Designing a minibinder against a bacterial thioredoxin-like protein

A tryptophan on a helix stands out among the loops that make up the rest of this site. The target is a bacterial thioredoxin-like fold domain-containing protein, or possibly one domain of it.

Target sequence: MKASATVHIVGAPVACADGVKDTWRDVAEWAAGQLAAHFGESVQVQYFDLFDPARPPLPPGAQLPLVLVNGEVLSSGGKISVPAIRRQLEALGLHPDGH

Starting binder, 77 residues: SEKNKLYLIEVEIEDKNGNEVPYLLAVEKRPGQKELNVKIRGRPFRIEFSPDAKTATVTYKGKKQTVPLKPVSPFFQ

All structures and outcomes here are a structural model's predictions, plausible but untested by experiment. At the start, binder residues A26 and E28, on strand 2, form backbone hydrogen bonds with the target's A15. Strand 3 lies against the same loop, while other binder side chains meet the target's F51 and that tryptophan, W24. Each variant is made from, and compared with, the best binder so far, called the reference. Mutations are always in the binder.

1. What happens with A26->I, V27->D, Q33->S and F75->Q together? The model finds binding less likely and cannot place the variant reliably. A26 sat against the target's V14, while the others only brushed the surface, F75 near the target's W24. Crowding at 26 or charge at 27 could be responsible, but no mutation is isolated. The start remains the reference.

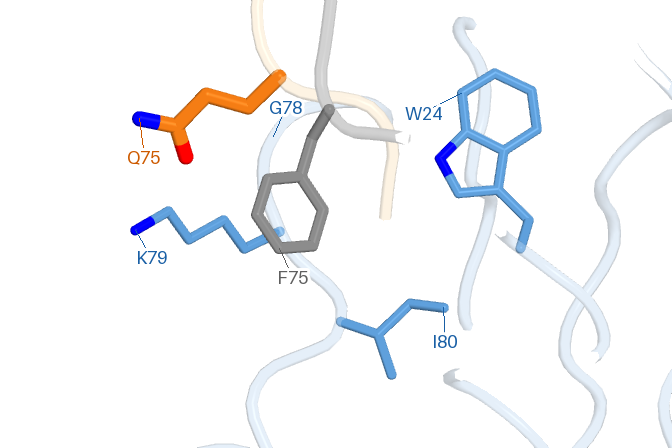
F75->Q overlaid on the earlier pose, with the old side chain gray, the new one orange and target residues W24, G78, K79 and I80 blue. These views use one predicted model apiece and draw its polar contacts as dashes; the discussion ignores those that don't recur across predictions.

2. How about L25->Y, A26->L, R41->I and F75->D? This variant is also less likely to bind, by the model, and has no dependable placement. L25 and R41 both touched the target's F51, and R41 formed salt bridges with its D49 and D52. Isoleucine cannot supply that charge, though any of the mutations might share the blame.

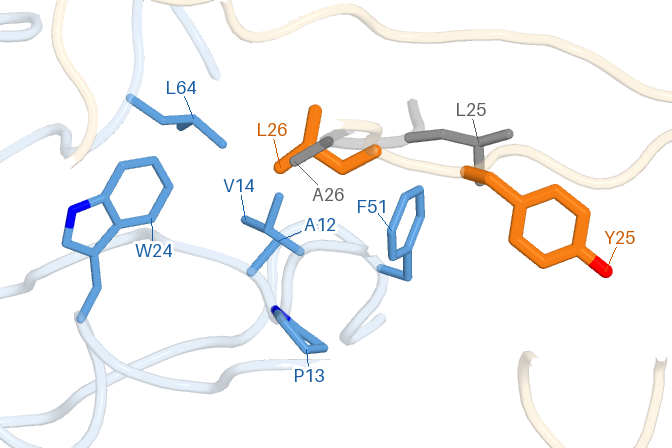
A26->L and L25->Y, with target residues including V14, W24 and F51.

3. Does F76->M, in the binder's tail, make a difference? The predicted chance of binding hardly moves, so the reference stays. Phenylalanine rested on the target's W24, whereas methionine only grazes its K79. That aromatic pairing appears dispensable.

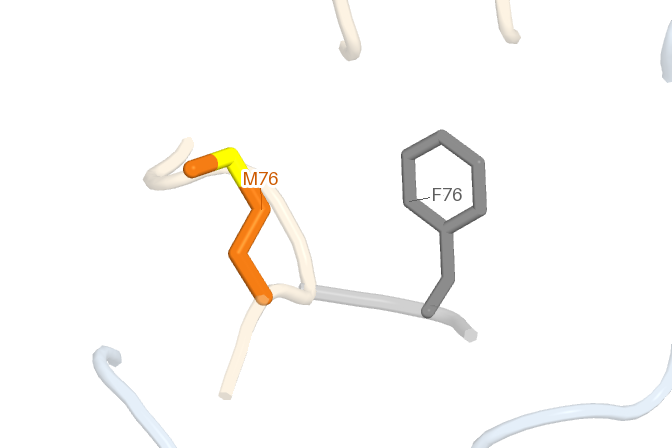
F76->M, with the old binder laid onto the new pose.

4. What do E28->L, L36->F, F75->Q and F76->G do? They leave binding about as likely in the model and are not kept. L28 gives up a salt bridge to the target's K21 but retains the backbone bond to its A15, which needs no particular side chain. F36 covers the target's A15, C16 and A17 as leucine did. Positions 75 and 76 let go, and the binder's V38 reaches the target's G19.

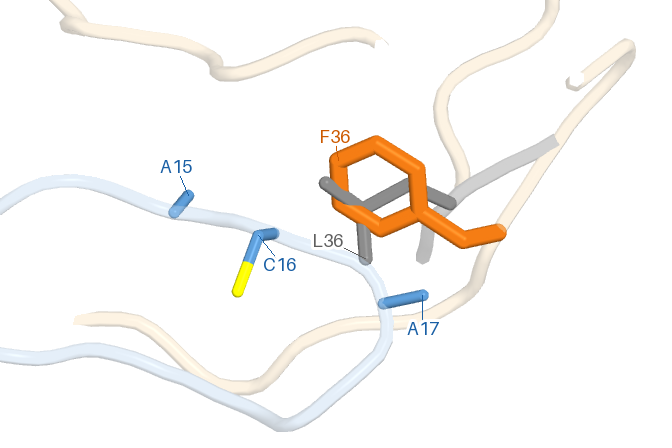
L36->F beside target residues A15, C16 and A17.

5. And if E28->L comes with V27->E? Binding becomes far less likely, by the model, which settles on no trustworthy arrangement. The binder's V27 lightly touched the target's V14 and A15. Since L28 was tolerated in the previous variant, suspicion falls on a charge beside this nonpolar stretch, although E27 is not tested alone.

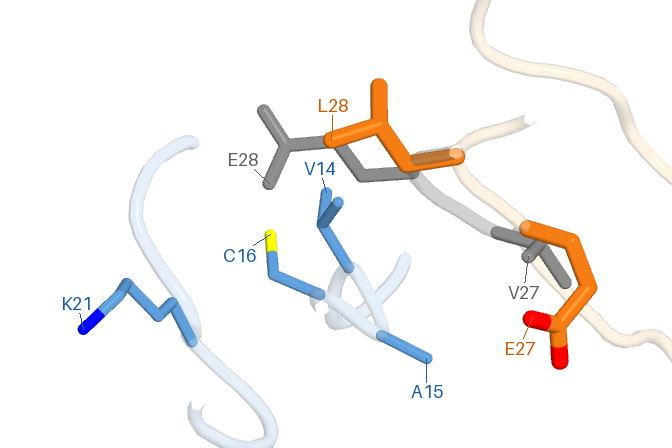
E28->L and V27->E, with target residues V14, A15, C16 and K21.

6. Does Q77->V, at the binder's very end, matter? The model rates it neither more nor less likely to bind. Neither residue holds a lasting contact with the target here, and the reference keeps its glutamine.

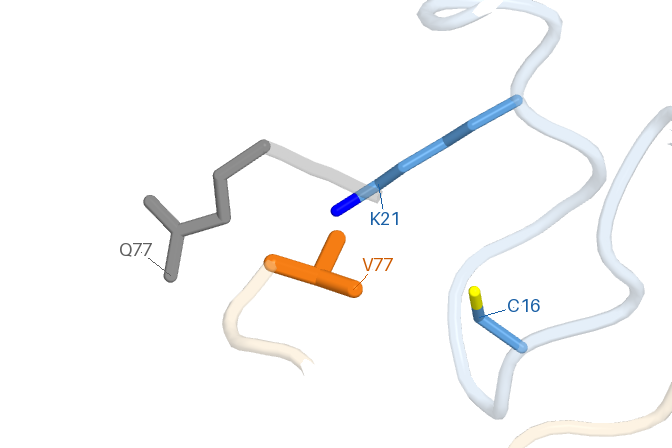
Q77->V near target residues C16 and K21, with the old binder laid onto the new pose.

7. What would you expect of L8->Y, I40->D, S73->R and F75->R? The predicted likelihood of binding falls, and the variant's position is uncertain. I40 offered a nonpolar surface to the target's A15 and F51, and S73 hydrogen-bonded to the backbone of its G78. With so much new charge and bulk arriving together, we cannot single out a cause.

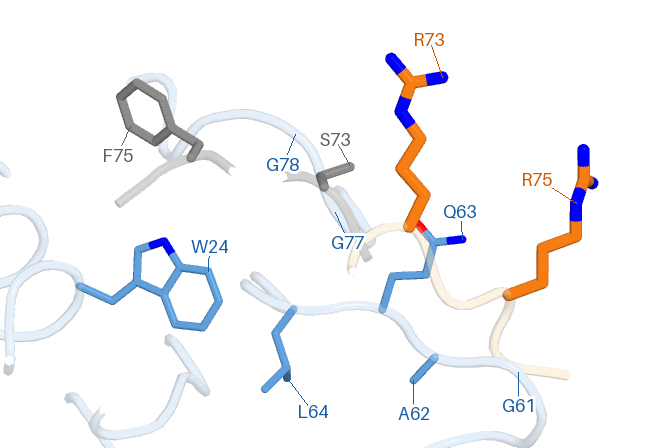
S73->R and F75->R overlaid on the earlier pose, with target residues including W24, Q63, L64 and G78.

8. Where do L24->P and F75->Y lead? To a binder more likely to bind, by the model, and so to a new reference. Proline on strand 2 meets the target's L50 just as leucine did. Tyrosine loses the faint contacts with the target's W24 and G78, and the binder's L36 leaves the target's A17. These contacts do not explain the gain, and neither mutation can claim it alone.

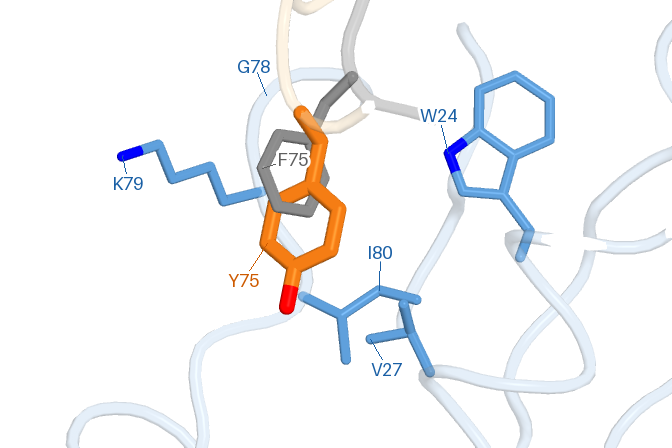
F75->Y, with target residues W24, V27, G78, K79 and I80.

9. Suppose we add L8->Y, A26->I, S73->P and F76->L? The model judges binding far less likely and offers no reliable complex. In the reference, L8 touches the target's L64, A26 its V14 and S73 its G78. Proline lacks serine's hydrogen-bond donors, and the larger residues at 8 and 26 may crowd the interface, but both explanations are conjecture.

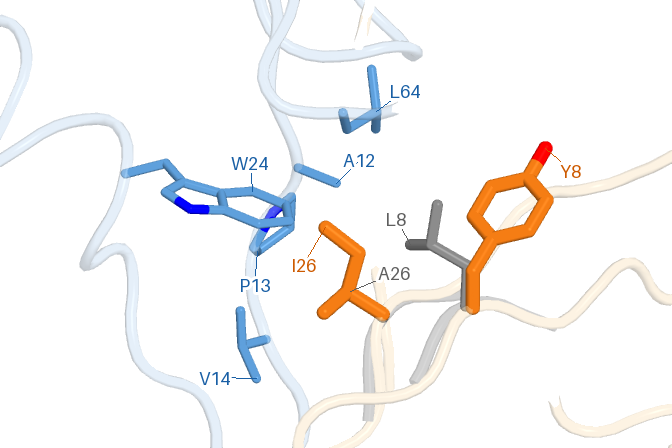
A26->I and L8->Y overlaid on the earlier pose, with target residues A12, P13, V14, W24 and L64.

10. How does a variant with L8->Y, P24->L, L36->V and F76->I fare? It is less likely to bind, by the model. Y8 adds a hydrogen bond to the backbone of the target's L64, but the shorter V36 scarcely reaches its A15 and C16. The binder's R41 also comes near the target's R25, a like charge. Those changes, or undoing P24, may outweigh the new bond.

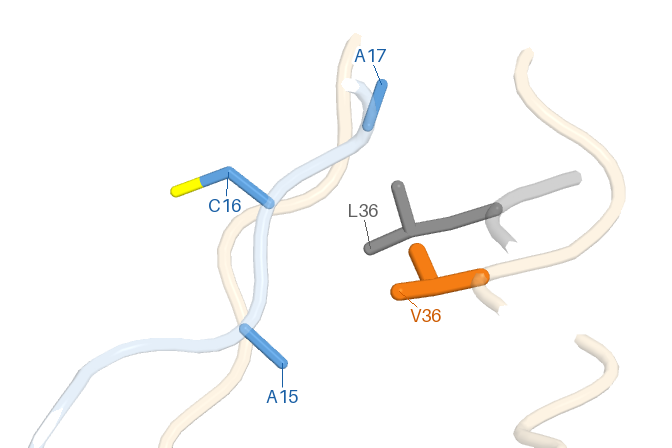
L36->V beside target residues A15, C16 and A17.

11. What does Q33->Y do on its own? It makes predicted binding far less likely, with no convincing placement. Q33 sits in a binder loop and only skims the target's A17, so its contacts do not explain so large an effect. Perhaps the loop cannot accommodate an aromatic ring.

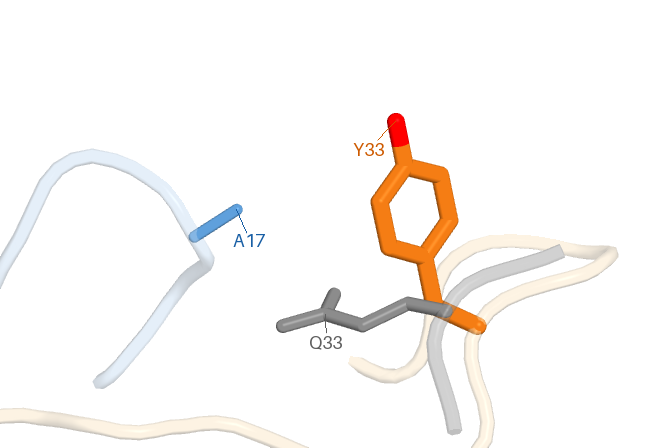
Q33->Y beside target residue A17.

12. What about A26->P, within strand 2? By the model, this variant is less likely to bind. Proline keeps the backbone bond to the target's A15 and extends from its V14 to its A12 and W24, and salt bridges return elsewhere. However, the binder's L6, L8 and S73 lose their packing against the target's W24, L64 and G78, respectively. The rigid ring may gain its contacts at their expense.

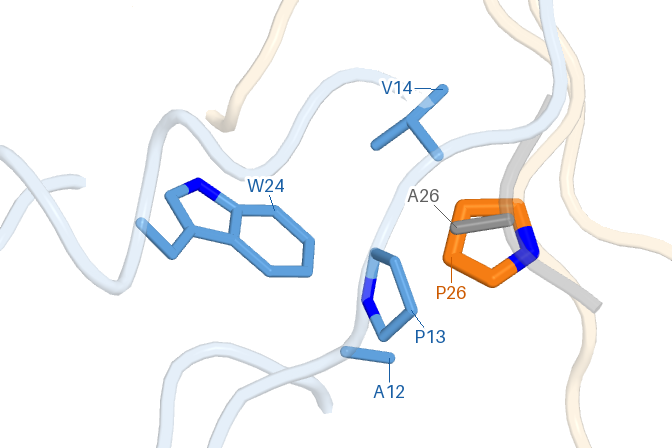
A26->P, with target residues A12, P13, V14 and W24.

13. Which way do L8->I, E28->N, R30->M and S73->N move things? Binding is less likely in the model. The binder shifts, and I8 trades the target's L64 for its L50 and F51. N28 keeps its backbone bond but leaves the target's C16, M30 releases its A17, and N73 loses the hydrogen bond to its G78. A looser hold on these loops is a plausible cause.

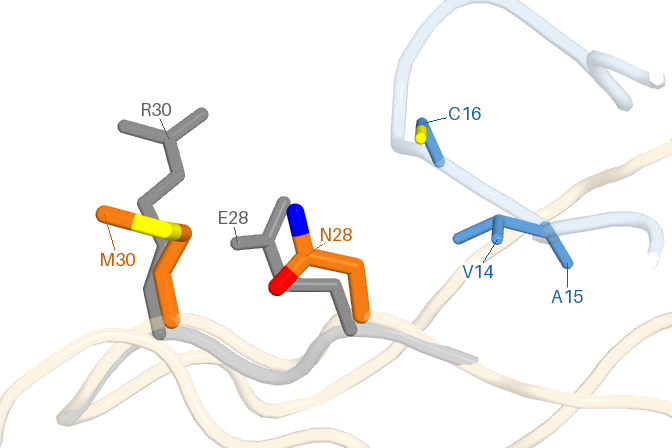
E28->N and R30->M near target residues V14, A15 and C16, with the old binder laid onto the new pose.

14. What follows from A26->V? The model finds it more likely to bind, and it becomes the reference. Valine preserves the backbone bond to the target's A15 and the contact with its V14, and also reaches its A12, though the binder's L8 leaves the target's L64. A small branched side chain suits a strand and probably fills space that alanine left open, without proline's constraints. Isoleucine and leucine appeared only alongside other mutations, so a size limit is suggested but unproven.

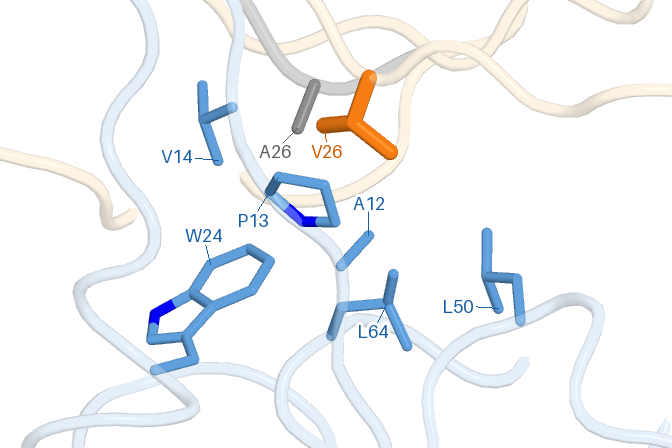
A26->V, with target residues including A12, P13, V14 and W24.

15. Does P74->N, on strand 7, change the picture? The modelled chance of binding is about the same, and the reference stands. A slight touch on the target's Q63 disappears and the binder shifts. Its L8 and V26 now meet the target's F51, while its Y23 leaves that ring and its P24 leaves the target's L50. The exchanges seem to balance.

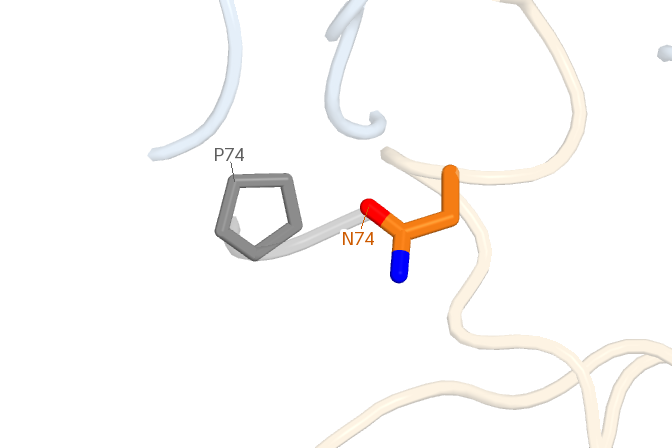
P74->N, with the old binder laid onto the new pose.

16. And L25->M? This variant is more likely to bind, by the model, and takes over as the reference. Neither the leucine at this stage nor the methionine stays in contact with the target, so the interface offers no explanation. An effect on how strand 2 sits within the binder is possible.

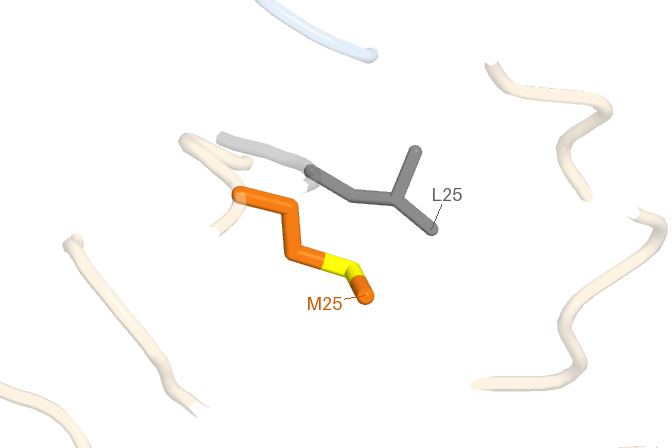
Close-up of L25->M in the binder.

17. What comes of L36->K, R41->I, S73->V and Q77->I? The model makes binding far less likely and cannot seat the variant with confidence. Lysine brings charge where L36 covered the target's A15, C16 and A17. Q77 by now lies against the target's V27, K79 and I80 and hydrogen-bonds to the I80 backbone, which an isoleucine side chain cannot do. Either change could hurt, as could replacing R41 beside the target's F51.

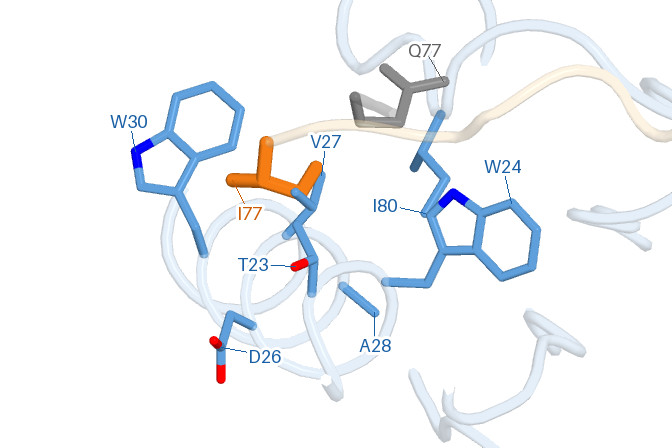
Q77->I overlaid on the earlier pose, with target residues including W24, V27, W30 and I80.

18. How does I40->D behave alone? It lowers the predicted likelihood of binding and is set aside. Isoleucine on strand 3 lay against the target's A15 and F51, whereas aspartate merely grazes its V20. The binder's P24 picks up contact with the target's F51, apparently too little to replace the lost nonpolar packing.

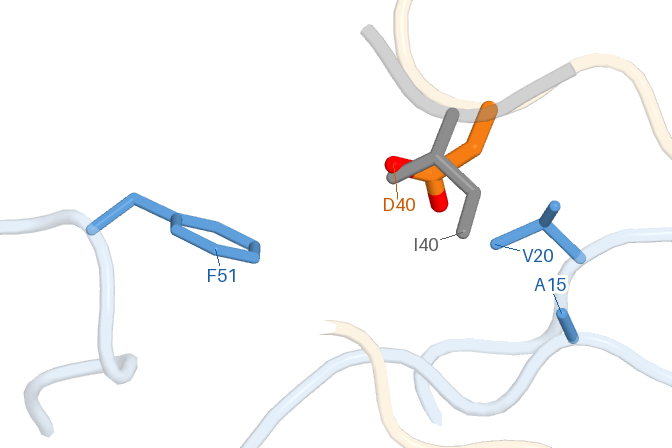
I40->D, with target residues A15, V20 and F51.

19. What if I40->D comes with E48->L, S73->G and P74->N? Now the model finds binding more likely, and all four enter the reference. The binder shifts: its G73 backbone hydrogen-bonds to the target's Q63, and its V72 pairs backbone to backbone with the target's L64. D40 settles against the target's V20, N74 brushes its Q63, and position 48 stays out of contact. At the target's F51, the binder's L8 and P24 replace Y23, I40 and R41. Exchanging serine and proline for more flexible residues may let strand 7 pair with the target, but the credit belongs to the combination, since neither D40 nor N74 helped alone.

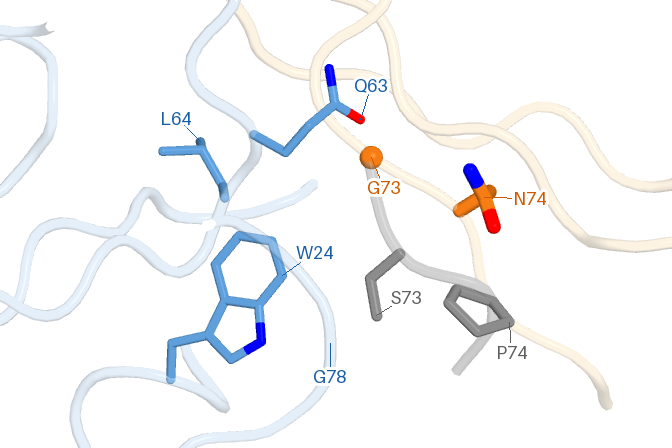
S73->G and P74->N, with target residues W24, Q63, L64 and G78.

This last variant is the best overall. It carries L24->P, L25->M, A26->V, I40->D, E48->L, S73->G, P74->N and F75->Y. The model is confident of its interface and finds it far more likely to bind than the start.

Final sequence: SEKNKLYLIEVEIEDKNGNEVPYPMVVEKRPGQKELNVKDRGRPFRILFSPDAKTATVTYKGKKQTVPLKPVGNYFQ

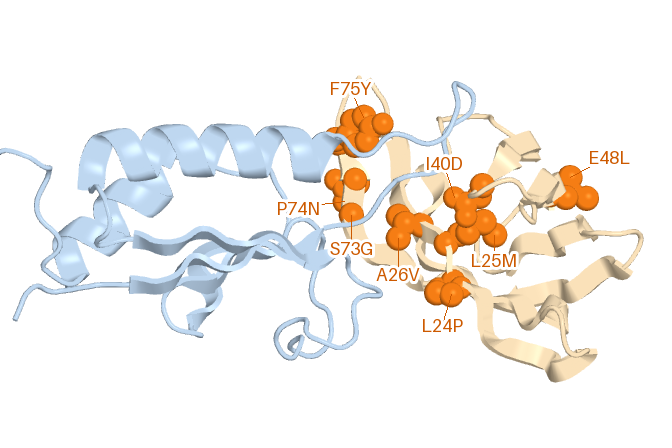
The whole final complex, with the target pale blue, the binder pale orange and the side chains that differ from the start as orange spheres.

So what does this target want from a binder? The predictions favor backbone hydrogen bonds to its loops, surrounded by nonpolar packing. Binder positions 26 and 28 pair with the target's A15, while V72 and G73 bond to its L64 and Q63. Position 26 does best with a compact branched side chain, valine. Position 36 suits leucine or phenylalanine, large enough to cover the target's A15 to A17, with V38 alongside. The binder's L8 and P24 meet the target's F51, its L6 meets the target's W24, and its R30 adds a salt bridge to the target's D18. Methionine at 25 is favored without any steady contact.

The predictions disfavor proline at 26, tyrosine at 33, and aspartate at 40 without its accompanying mutations. Less certainly, because the evidence comes from combined mutations, they argue against acidic residues at 27, tyrosine at 8, anything larger than valine at 26, and a short or charged side chain at 36.